# Reading a Lysine-Rich Binding Site Through Binder Mutations

The target is a DUF721 domain-containing protein from Candidatus Moranbacteria, and the sequence shown may be one domain of it. The binder is a 66-residue minibinder.

Target sequence: MKSLRDLLNKKNVGKAAEADAKTIESVFFDVLGKELKNVERSDVREVKVKDKKILVRTIHPAVASEIWRKREKIKNKINEELGKETVEVIKAK

Starting binder sequence: NIIIAILYRIIDPLFDIIWSLIEAMDEEEEEEEEGEGKGKEEAIEAAEKILDYLIDFVDYLLANQS

Computed backbone of the complex, before any changes:
């Protein structure tokens, strides 16, 4: 399911929907760096944003475990940065 | 710590299973297929519960290293 903003954008421009996904990814990496200081950007192979989910592919299960442990805090920080409840779930691997 | 290394070898495939199930459910939803996703959702919840236990155990071992 797309965010509420994505639903409104379907009436106008798909470009805005792409910006929301890239914005969410950018905020995710910003929050990740602040909350998990021992996790570097190179430790994350892929970030996929779909509906209200962020799916993160990492290089090692220790990294995935760190993200998993703090998934609620990271989610809350992302939603705080975006100003609304945009992300419901973060899954890592 | 050899025990922690073994735990991560168990954790890794659990993460992979969860991801594969999520991707399969996403493709079914896009194609408007029937609700076979209920079985996958139950499998995801079970795997996540096991992950929580294993990660908590790793945390316990790390906290009790002396």
């Amino acid at each position: 399911m797309k965010s509420l903003r994505d639903l409104l954008n379907k009436k106008n421009v798909g470009k805005a929907a792409e910006a929301d996904a890239k914005t969410i990814e950018s905020v995710f990496f910003d929050v990740l760096g602040k909350e998990l200081k021992n996790v570097e950007r190179s430790d994350v192979r892929e970030v996929k944003v779909k509906d209200k989910k962020i799916l993160v592919r990492t290089i090692h299960p220790a990294v995935a475990s760190e993200i998993w442990r703090k998934r609620e805090k990271i989610k809350n920080k992302i939603n705080e940065e975006l100003g609304k409840e945009t992300v419901e779930v973060i899954k890592a691997k | 710590n050899i025990i922690i290394a073994i735990l991560y070898r168990i954790i890794d495939p659990l993460f992979d299973i969860i991801w594969s199930l999520i991707e399969a459910m996403d493709e079914e939803e896009e194609e408007e297929e029937e609700g076979e996703g209920k079985g996958k959702e139950e499998a995801i919840e079970a795997a996540e519960k096991i992950l929580d236990y294993l990660i908590d155990f790793v945390d316990y071992l790390l906290a009790n290293q002396s």

All structures here are modelled, and every binding change reflects how a structure prediction model scores the variant's interface; nothing is measured.

The site has two parts. One is a target helix carrying Pro61, Ala64, Ser65, Trp68, Arg69 and Arg71. The other is a set of strands with Lys48, Lys50, Lys53, Leu55, Val56, Arg57, Lys91, Ala92 and Lys93, plus Asp51 in a loop. It therefore mixes nonpolar surface with many positive charges.

The starting binder meets this site with two helices. On helix 1, Tyr8, Asp12, Phe15, Asp16, Trp19 and Ile22 run from the target's Pro61 to its Lys91. On helix 2, Glu48, Asp52, Ile55 and Asp59 lie along the target's Trp68, Arg69 and Arg71, with Glu48 also reaching Lys91. This design is the first current lead.

## Helix 1 along the target's helix and strands

Two large aromatics sit one turn apart in the middle of helix 1. What happens when a candidate carries Phe15→His and Trp19→Tyr, making both rings more polar?

Result: The pair is predicted to be strongly damaging, so the starting design remains the current lead. Phe15 packs against the target's Ala64, Ser65, Trp68, Ala92 and Lys93, while Trp19 covers Leu55, Val56, Ala92 and Lys93. The model cannot place the variant with confidence, so no new contacts can be read. Losing nonpolar surface at both positions may contribute, but the pair does not show which mutation matters.

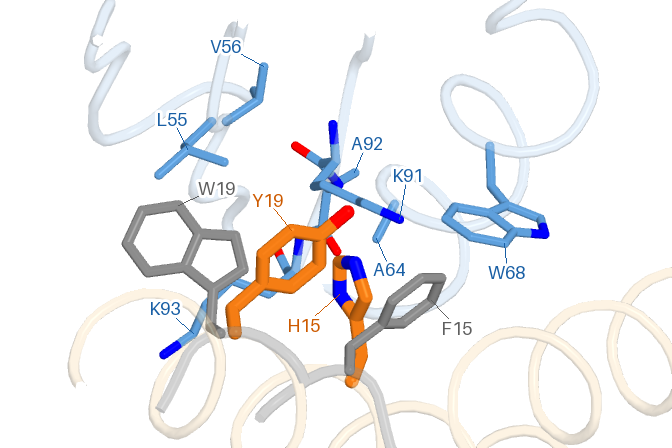
Phe15→His and Trp19→Tyr laid onto the earlier design's pose, with old side chains gray, new ones orange, and the target's Leu55, Val56, Ala64, Trp68, Lys91, Ala92 and Lys93 blue. The close-ups each come from a single predicted structure, whose polar contacts are dashed; only those that persist from model to model count as bonds in the text.

The next candidate changes both ends of the helix 1 contact surface: Tyr8→Ile and Ile22→Arg. Does the site accept a smaller nonpolar residue at one end and a positive charge at the other?

Result: Predicted binding is greatly reduced, and the current lead stands. Tyr8 packs on the target's Pro61 and Ala62, and Ile22 on its Lys91. The variant has no reliable modelled position. A likely contributor is Arg22, whose positive charge would sit near Lys91, though the loss of the Tyr8 ring could matter too.

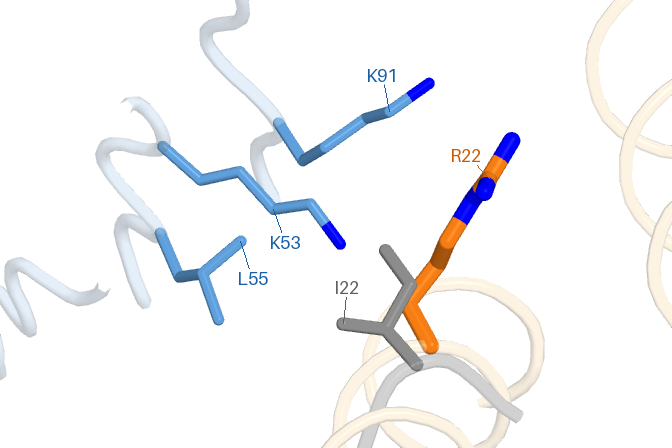
Ile22→Arg laid onto the earlier design's pose, with the target's Lys53, Leu55 and Lys91.

Phe15→Ala on helix 1 is now paired with Leu51→Ala on helix 2. Can the interface do without two larger nonpolar side chains?

Result: This candidate is far inferior by the score and is not carried forward. Phe15 has the broad contact with Ala64, Ser65, Trp68, Ala92 and Lys93 already described, whereas Leu51 only grazes the target's Trp68. Alanine is much smaller than either original residue, so lost contact area is a reasonable inference. The model gives no trustworthy pose to confirm it.

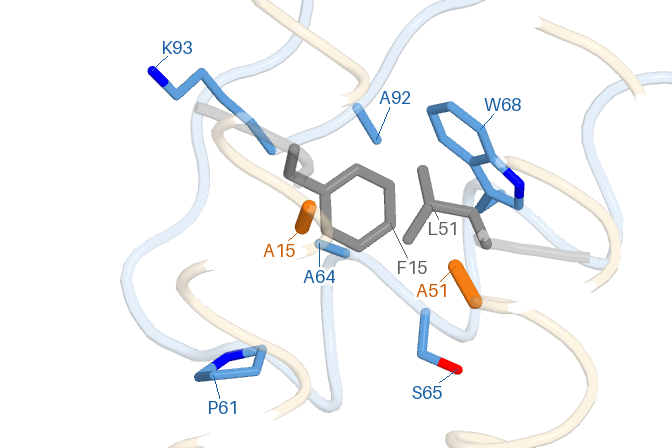
Phe15→Ala and Leu51→Ala, with the target's Pro61, Ala64, Ser65, Trp68, Ala92 and Lys93.

## Both helices, from Trp68 to the strand lysines

On helix 2, a candidate combines Asp52→Ser with Ile55→Asp. One mutation removes a negative charge and the other adds one nearby. Does the exchange balance?

Result: It is predicted to weaken binding severely, and the current lead is unchanged. Asp52 hydrogen-bonds to the target's Trp68 and forms a salt bridge with Arg71; Ile55 packs on Ser65, Trp68 and Arg69. Serine cannot supply the charge for that salt bridge, and aspartate is a poor nonpolar partner for Trp68. Either could hurt, but the new arrangement is too uncertain to inspect.

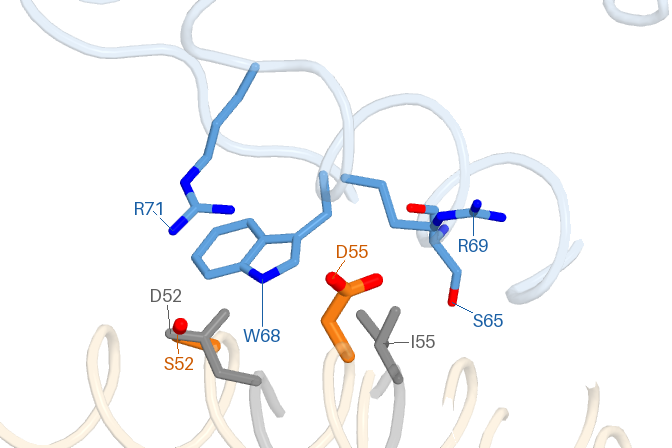
Asp52→Ser and Ile55→Asp laid onto the earlier design's pose, with the target's Ser65, Trp68, Arg69 and Arg71.

Back on helix 1, Asp12→Asn removes a charge while Phe15→Val trades an aromatic ring for a smaller branched side chain. Is the nonpolar character of valine enough?

Result: The predicted effect is strongly negative, leaving the starting design in the lead. Asp12 touches the target's Pro61, and Phe15 makes the wider contact around Trp68 and Lys93. Valine stays nonpolar but is smaller and has no ring, which may leave part of that surface uncovered. The binding pose is again unclear, and the role of Asp12→Asn cannot be separated.

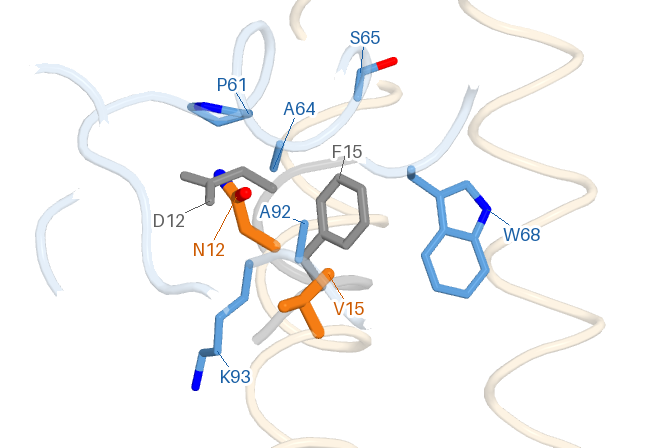
Asp12→Asn and Phe15→Val, with the target's Pro61, Ala64, Ser65, Trp68, Ala92 and Lys93.

Trp19→Tyr returns, this time beside Ser20→Asp, with Phe15 kept. How does helix 1 fare with a smaller aromatic and a new acid next to it?

Result: The pair is predicted to be advantageous and becomes the current lead. Trp19 contacts Leu55, Val56, Ala92 and Lys93 on the target; Tyr19 contacts Leu55, Arg57 and Lys93. Ser20 has no steady target contact, but Asp20 forms a salt bridge with Lys93, and the binder's unchanged Glu23 gains one with Lys48. Added negative charge facing lysines plausibly helps, though the two mutations are not tested apart.

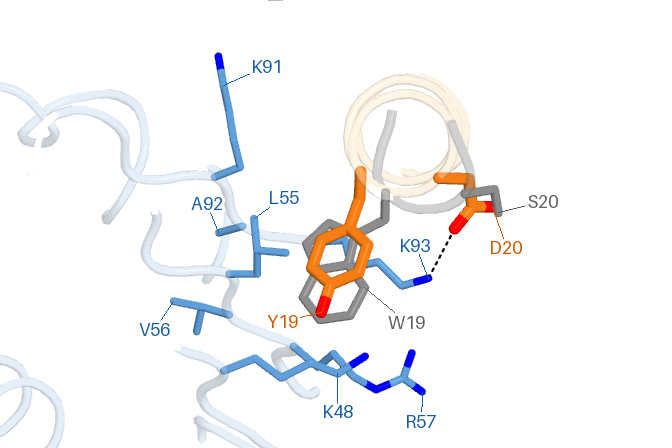
Trp19→Tyr and Ser20→Asp, with the target's Lys48, Leu55, Val56, Arg57, Lys91, Ala92 and Lys93.

A triple candidate now combines Asp20→Glu on helix 1 with Asp52→Met and Ile55→Val on helix 2. Do a longer acid, a nonpolar replacement and a slightly smaller side chain fit together?

Result: By the score this is far inferior, so all three mutations are dropped. In the current lead, Asp20 pairs with the target's Lys93, Asp52 hydrogen-bonds to Trp68, and Ile55 packs on Ser65, Trp68 and Arg69. Methionine lacks the charge and polarity of Asp52, which is one possible cause. No dependable pose emerges, and blame cannot be divided among the three.

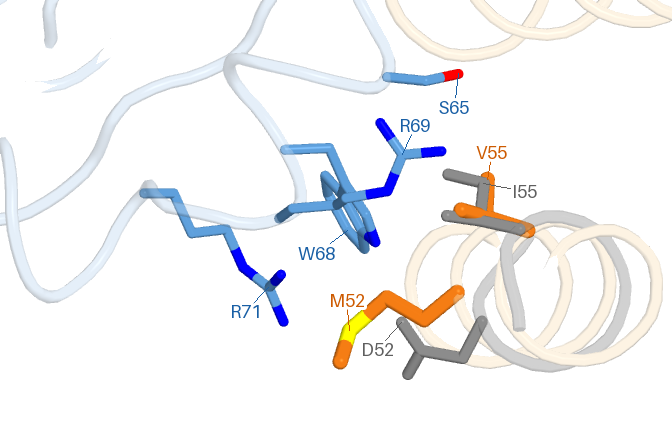
Asp52→Met and Ile55→Val laid onto the earlier design's pose, with the target's Ser65, Trp68, Arg69 and Arg71.

What if two acids become bases? This candidate carries Asp26→Arg near the end of helix 1 and Glu48→Arg on helix 2.

Result: Binding is predicted to weaken drastically, and the current lead holds. Asp26 forms a salt bridge with the target's Lys53 but also lies close to the like-charged Asp51. Glu48 packs on Trp68 and forms a salt bridge with Lys91. Arginine at either position would bring positive charge toward a lysine, so repulsion is a fair inference, even though the variant's own contacts remain unresolved.

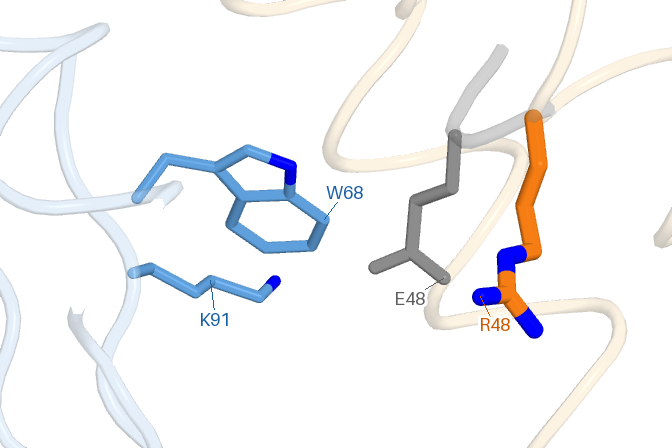
Glu48→Arg, with the target's Trp68 and Lys91.

## From the start of helix 1 to its lysine-facing end

Tyr8→Leu near the start of helix 1 joins Leu62→Glu near the end of helix 2. Is a nonpolar side chain without a ring sufficient at position 8?

Result: The combination is predicted to be highly damaging and goes no further. Tyr8 packs on the target's His60, Pro61 and Ala62 in the current lead, and leucine would lose the aromatic ring. Leu62 has no steady target contact, so the interface cannot explain what its replacement does. With no confident placement, the two effects stay entangled.

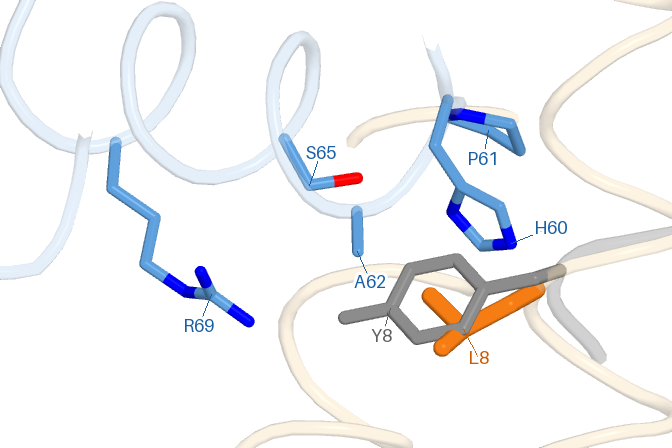
Tyr8→Leu laid onto the earlier design's pose, with the target's His60, Pro61, Ala62, Ser65 and Arg69.

Phe15→Tyr keeps the ring and adds a hydroxyl, while Glu48→Ala removes an acid from helix 2. Does this candidate preserve enough of both contacts?

Result: Predicted binding falls sharply, and the current lead stays in place. Phe15 packs on the target's Ala64, Ser65, Trp68 and Lys93; Glu48 touches Trp68 and pairs with Lys91. Alanine cannot replace that salt bridge, a plausible part of the loss. Whether Tyr15 also contributes is unknown, since the model offers no firm pose.

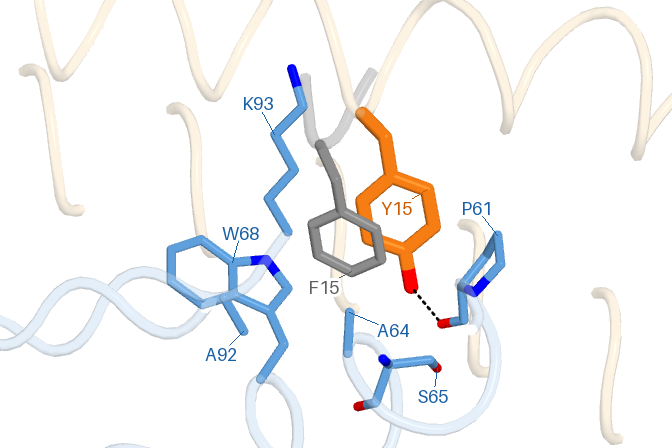
Phe15→Tyr, with the target's Pro61, Ala64, Ser65, Trp68, Ala92 and Lys93.

Phe15→His appears again, now on a lead that already has Tyr19 and Asp20. It comes with Ile22→Thr on helix 1 and Phe57→Met on helix 2. Does the new setting matter?

Result: Predicted binding is improved, and the triple mutant becomes the current lead. His15 keeps Phe15's contacts with the target's Ala64, Ser65, Trp68 and Lys93 and adds a hydrogen bond to Ser65. Thr22 keeps packing on Lys53 and Lys91 and gains a hydrogen bond to Lys91. Position 57 has no steady target contact before or after. Elsewhere, Tyr19 gains Ala92 and Asp52 gains a salt bridge with Arg71, while Tyr8 loses His60, Pro61 and Ala62. Polar groups that add hydrogen bonds without losing packing may explain the gain. The contacts do not explain why His15 fails beside Tyr19 in the earlier pair.

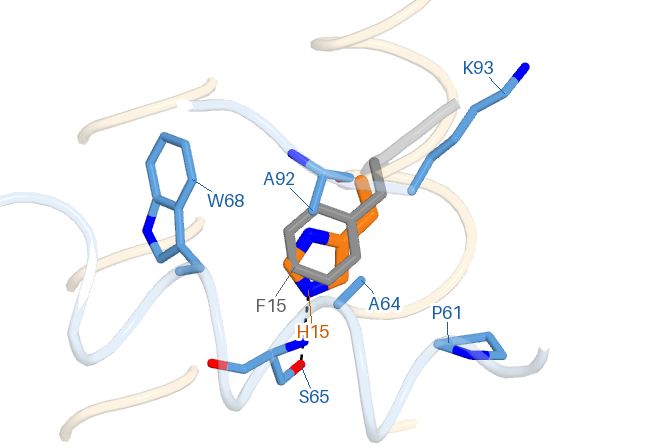
Phe15→His, with the target's Pro61, Ala64, Ser65, Trp68, Ala92 and Lys93.

The next candidate changes Met25→Leu and Asp26→Val on helix 1, and Tyr53→Ser on helix 2. Can position 26 give up its charge?

Result: The predicted effect is positive, and all three mutations are carried forward. Asp26 gives up its salt bridge with the target's Lys53, but its like-charge proximity to Asp51 also disappears. Val26 packs on Lys50 and Lys53 instead. Relief of repulsion is a reasonable inference. Positions 25 and 53 have no steady target contact in either version, so any share they have in the gain is not visible at the interface.

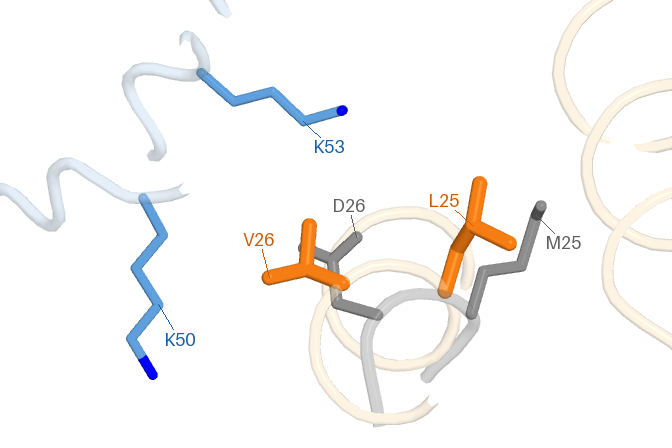
Met25→Leu and Asp26→Val, with the target's Lys50 and Lys53.

## Strand contacts and the Trp68 pocket

Here Tyr19→Leu removes a ring from helix 1, and Asp52→Ser removes a charge from helix 2. Can the rest of the interface compensate?

Result: The candidate is predicted to be severely damaging, and the current lead survives. Tyr19 packs on the target's Leu55, Val56, Arg57, Ala92 and Lys93, while Asp52 hydrogen-bonds to Trp68 and pairs with Arg71. Leucine lacks the aromatic ring, and serine cannot form the salt bridge; either loss may matter. The variant's placement is too uncertain to tell them apart.

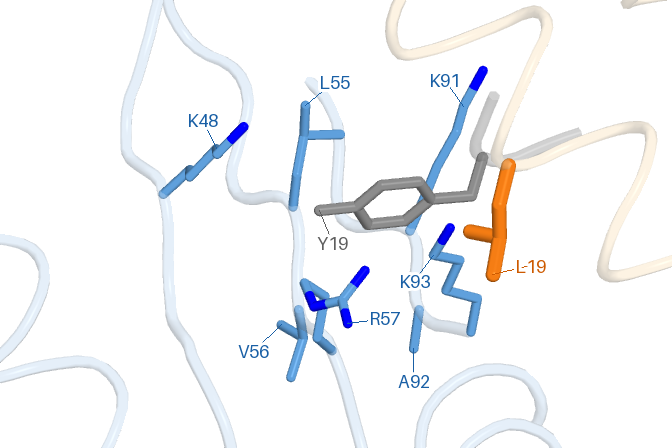
Tyr19→Leu laid onto the earlier design's pose, with the target's Lys48, Leu55, Val56, Arg57, Lys91, Ala92 and Lys93.

Asn1→Ser changes the loop at the binder's start, and Glu23→Val removes an acid from helix 1. Is that acid needed?

Result: The pair is superior by the score and becomes the current lead. Yet Glu23 has a salt bridge with the target's Lys48 and packs on Leu55, while Val23 makes only slight contact with Leu55. Residue 1 has no steady target contact in either form. The listed contacts therefore do not explain the improvement; they show only that the modelled Lys48 salt bridge is dispensable here.

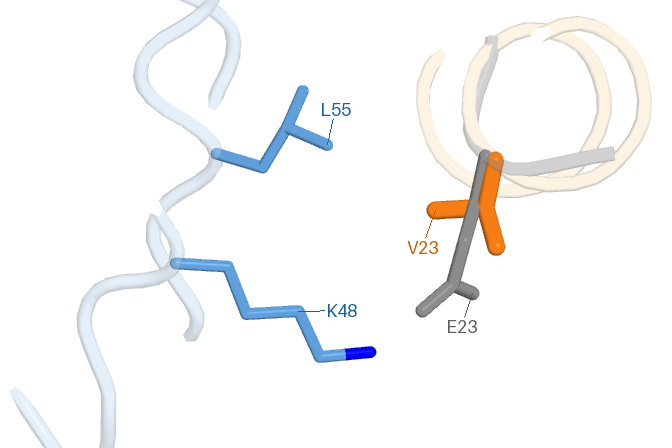
Glu23→Val, with the target's Lys48 and Leu55.

A candidate combines Glu33→Ser in the loop between the helices with Ala43→Ile and Ile55→Leu on helix 2. How sensitive is position 55 to a side chain of similar size and polarity?

Result: The set is predicted to be tolerated: binding is essentially unchanged, and the current lead is kept. Ile55 packs on the target's Trp68 and Arg69, while Leu55 of the binder retains Trp68 only. Positions 33 and 43 have no steady target contact before or after. Similar nonpolar character at position 55 probably accounts for the mild outcome, though offsetting effects are possible.

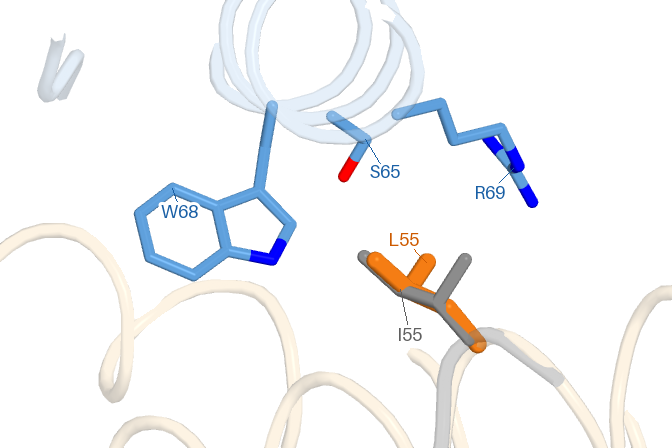
Ile55→Leu, with the target's Ser65, Trp68 and Arg69.

Ile55→Leu is now paired with His15→Gln on helix 1. Can a polar side chain without a ring take the place of histidine?

Result: Predicted binding is reduced, though not as drastically as in the candidates that lose their pose, and the current lead remains. His15 packs on the target's Ala64, Ser65, Trp68 and Lys93 and hydrogen-bonds to Ser65, including its backbone. Gln15 keeps hydrogen bonds to Ser65 and adds one to the backbone of Pro61, but loses its packing on Trp68 and Lys93. Binder Leu55 still packs on Trp68 and Arg69. Loss of the aromatic ring at position 15 is the likelier cause, though the pair does not prove it.

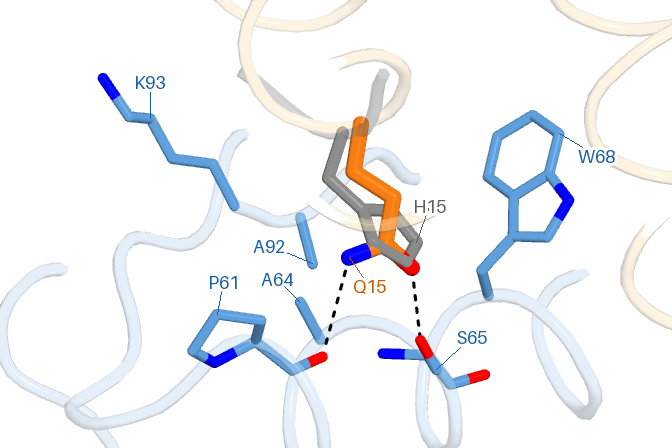
His15→Gln, with the target's Pro61, Ala64, Ser65, Trp68, Ala92 and Lys93.

## The overall best and what the site wants

The overall best is the lead established with Asn1→Ser and Glu23→Val. It also carries Phe15→His, Trp19→Tyr, Ser20→Asp, Ile22→Thr, Met25→Leu, Asp26→Val, Tyr53→Ser and Phe57→Met. It is far superior to the starting design by the score, and its modelled interface is confident.

Final binder sequence: SIIIAILYRIIDPLHDIIYDLTVALVEEEEEEEEGEGKGKEEAIEAAEKILDSLIDMVDYLLANQS

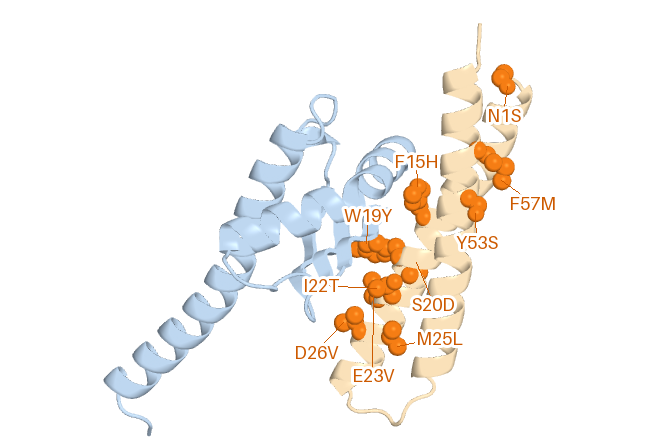
The whole final complex, with the target pale blue, the binder pale orange, and side chains that differ from the start shown as orange spheres.

On helix 1, the predictions favor an aromatic at position 15 that also offers polarity. Histidine works in the final setting, but it fails in the first pair, so context matters. Alanine, valine and tyrosine appear only in failed combinations, and glutamine in a weaker one. Position 19 favors tyrosine against the target's Leu55, Val56, Arg57, Ala92 and Lys93; leucine is a poor prospect, though it is tested only alongside the loss of Asp52. Asp20 suits Lys93, Thr22 suits Lys53 and Lys91, and Val26 suits the stretch near Lys50, Lys53 and Asp51.

On helix 2, the predictions favor keeping an acid at position 48 for Lys91 and at position 52 for Trp68 and Arg71. Every replacement tried at either position belongs to a failed combination. Position 55 wants a nonpolar side chain against Trp68: isoleucine serves well, leucine looks tolerable, and aspartate is doubtful. Valine is unresolved because it is tested only within a failed triple. Asp59, which pairs with Arg69, is untested but worth keeping.

The main things to avoid are positive charges facing the lysines, as in the failed candidates with arginine at 22, 26 or 48, and the loss of ring or bulk around Trp68. More negative charge is not always better, however: the predictions improve in candidates that remove the acids at 23 and 26. Acids appear most useful where they have a clear basic partner and no nearby Asp51. Tyr8 remains uncertain, since its replacements fail in combinations, yet the final design holds up without its earlier target contacts.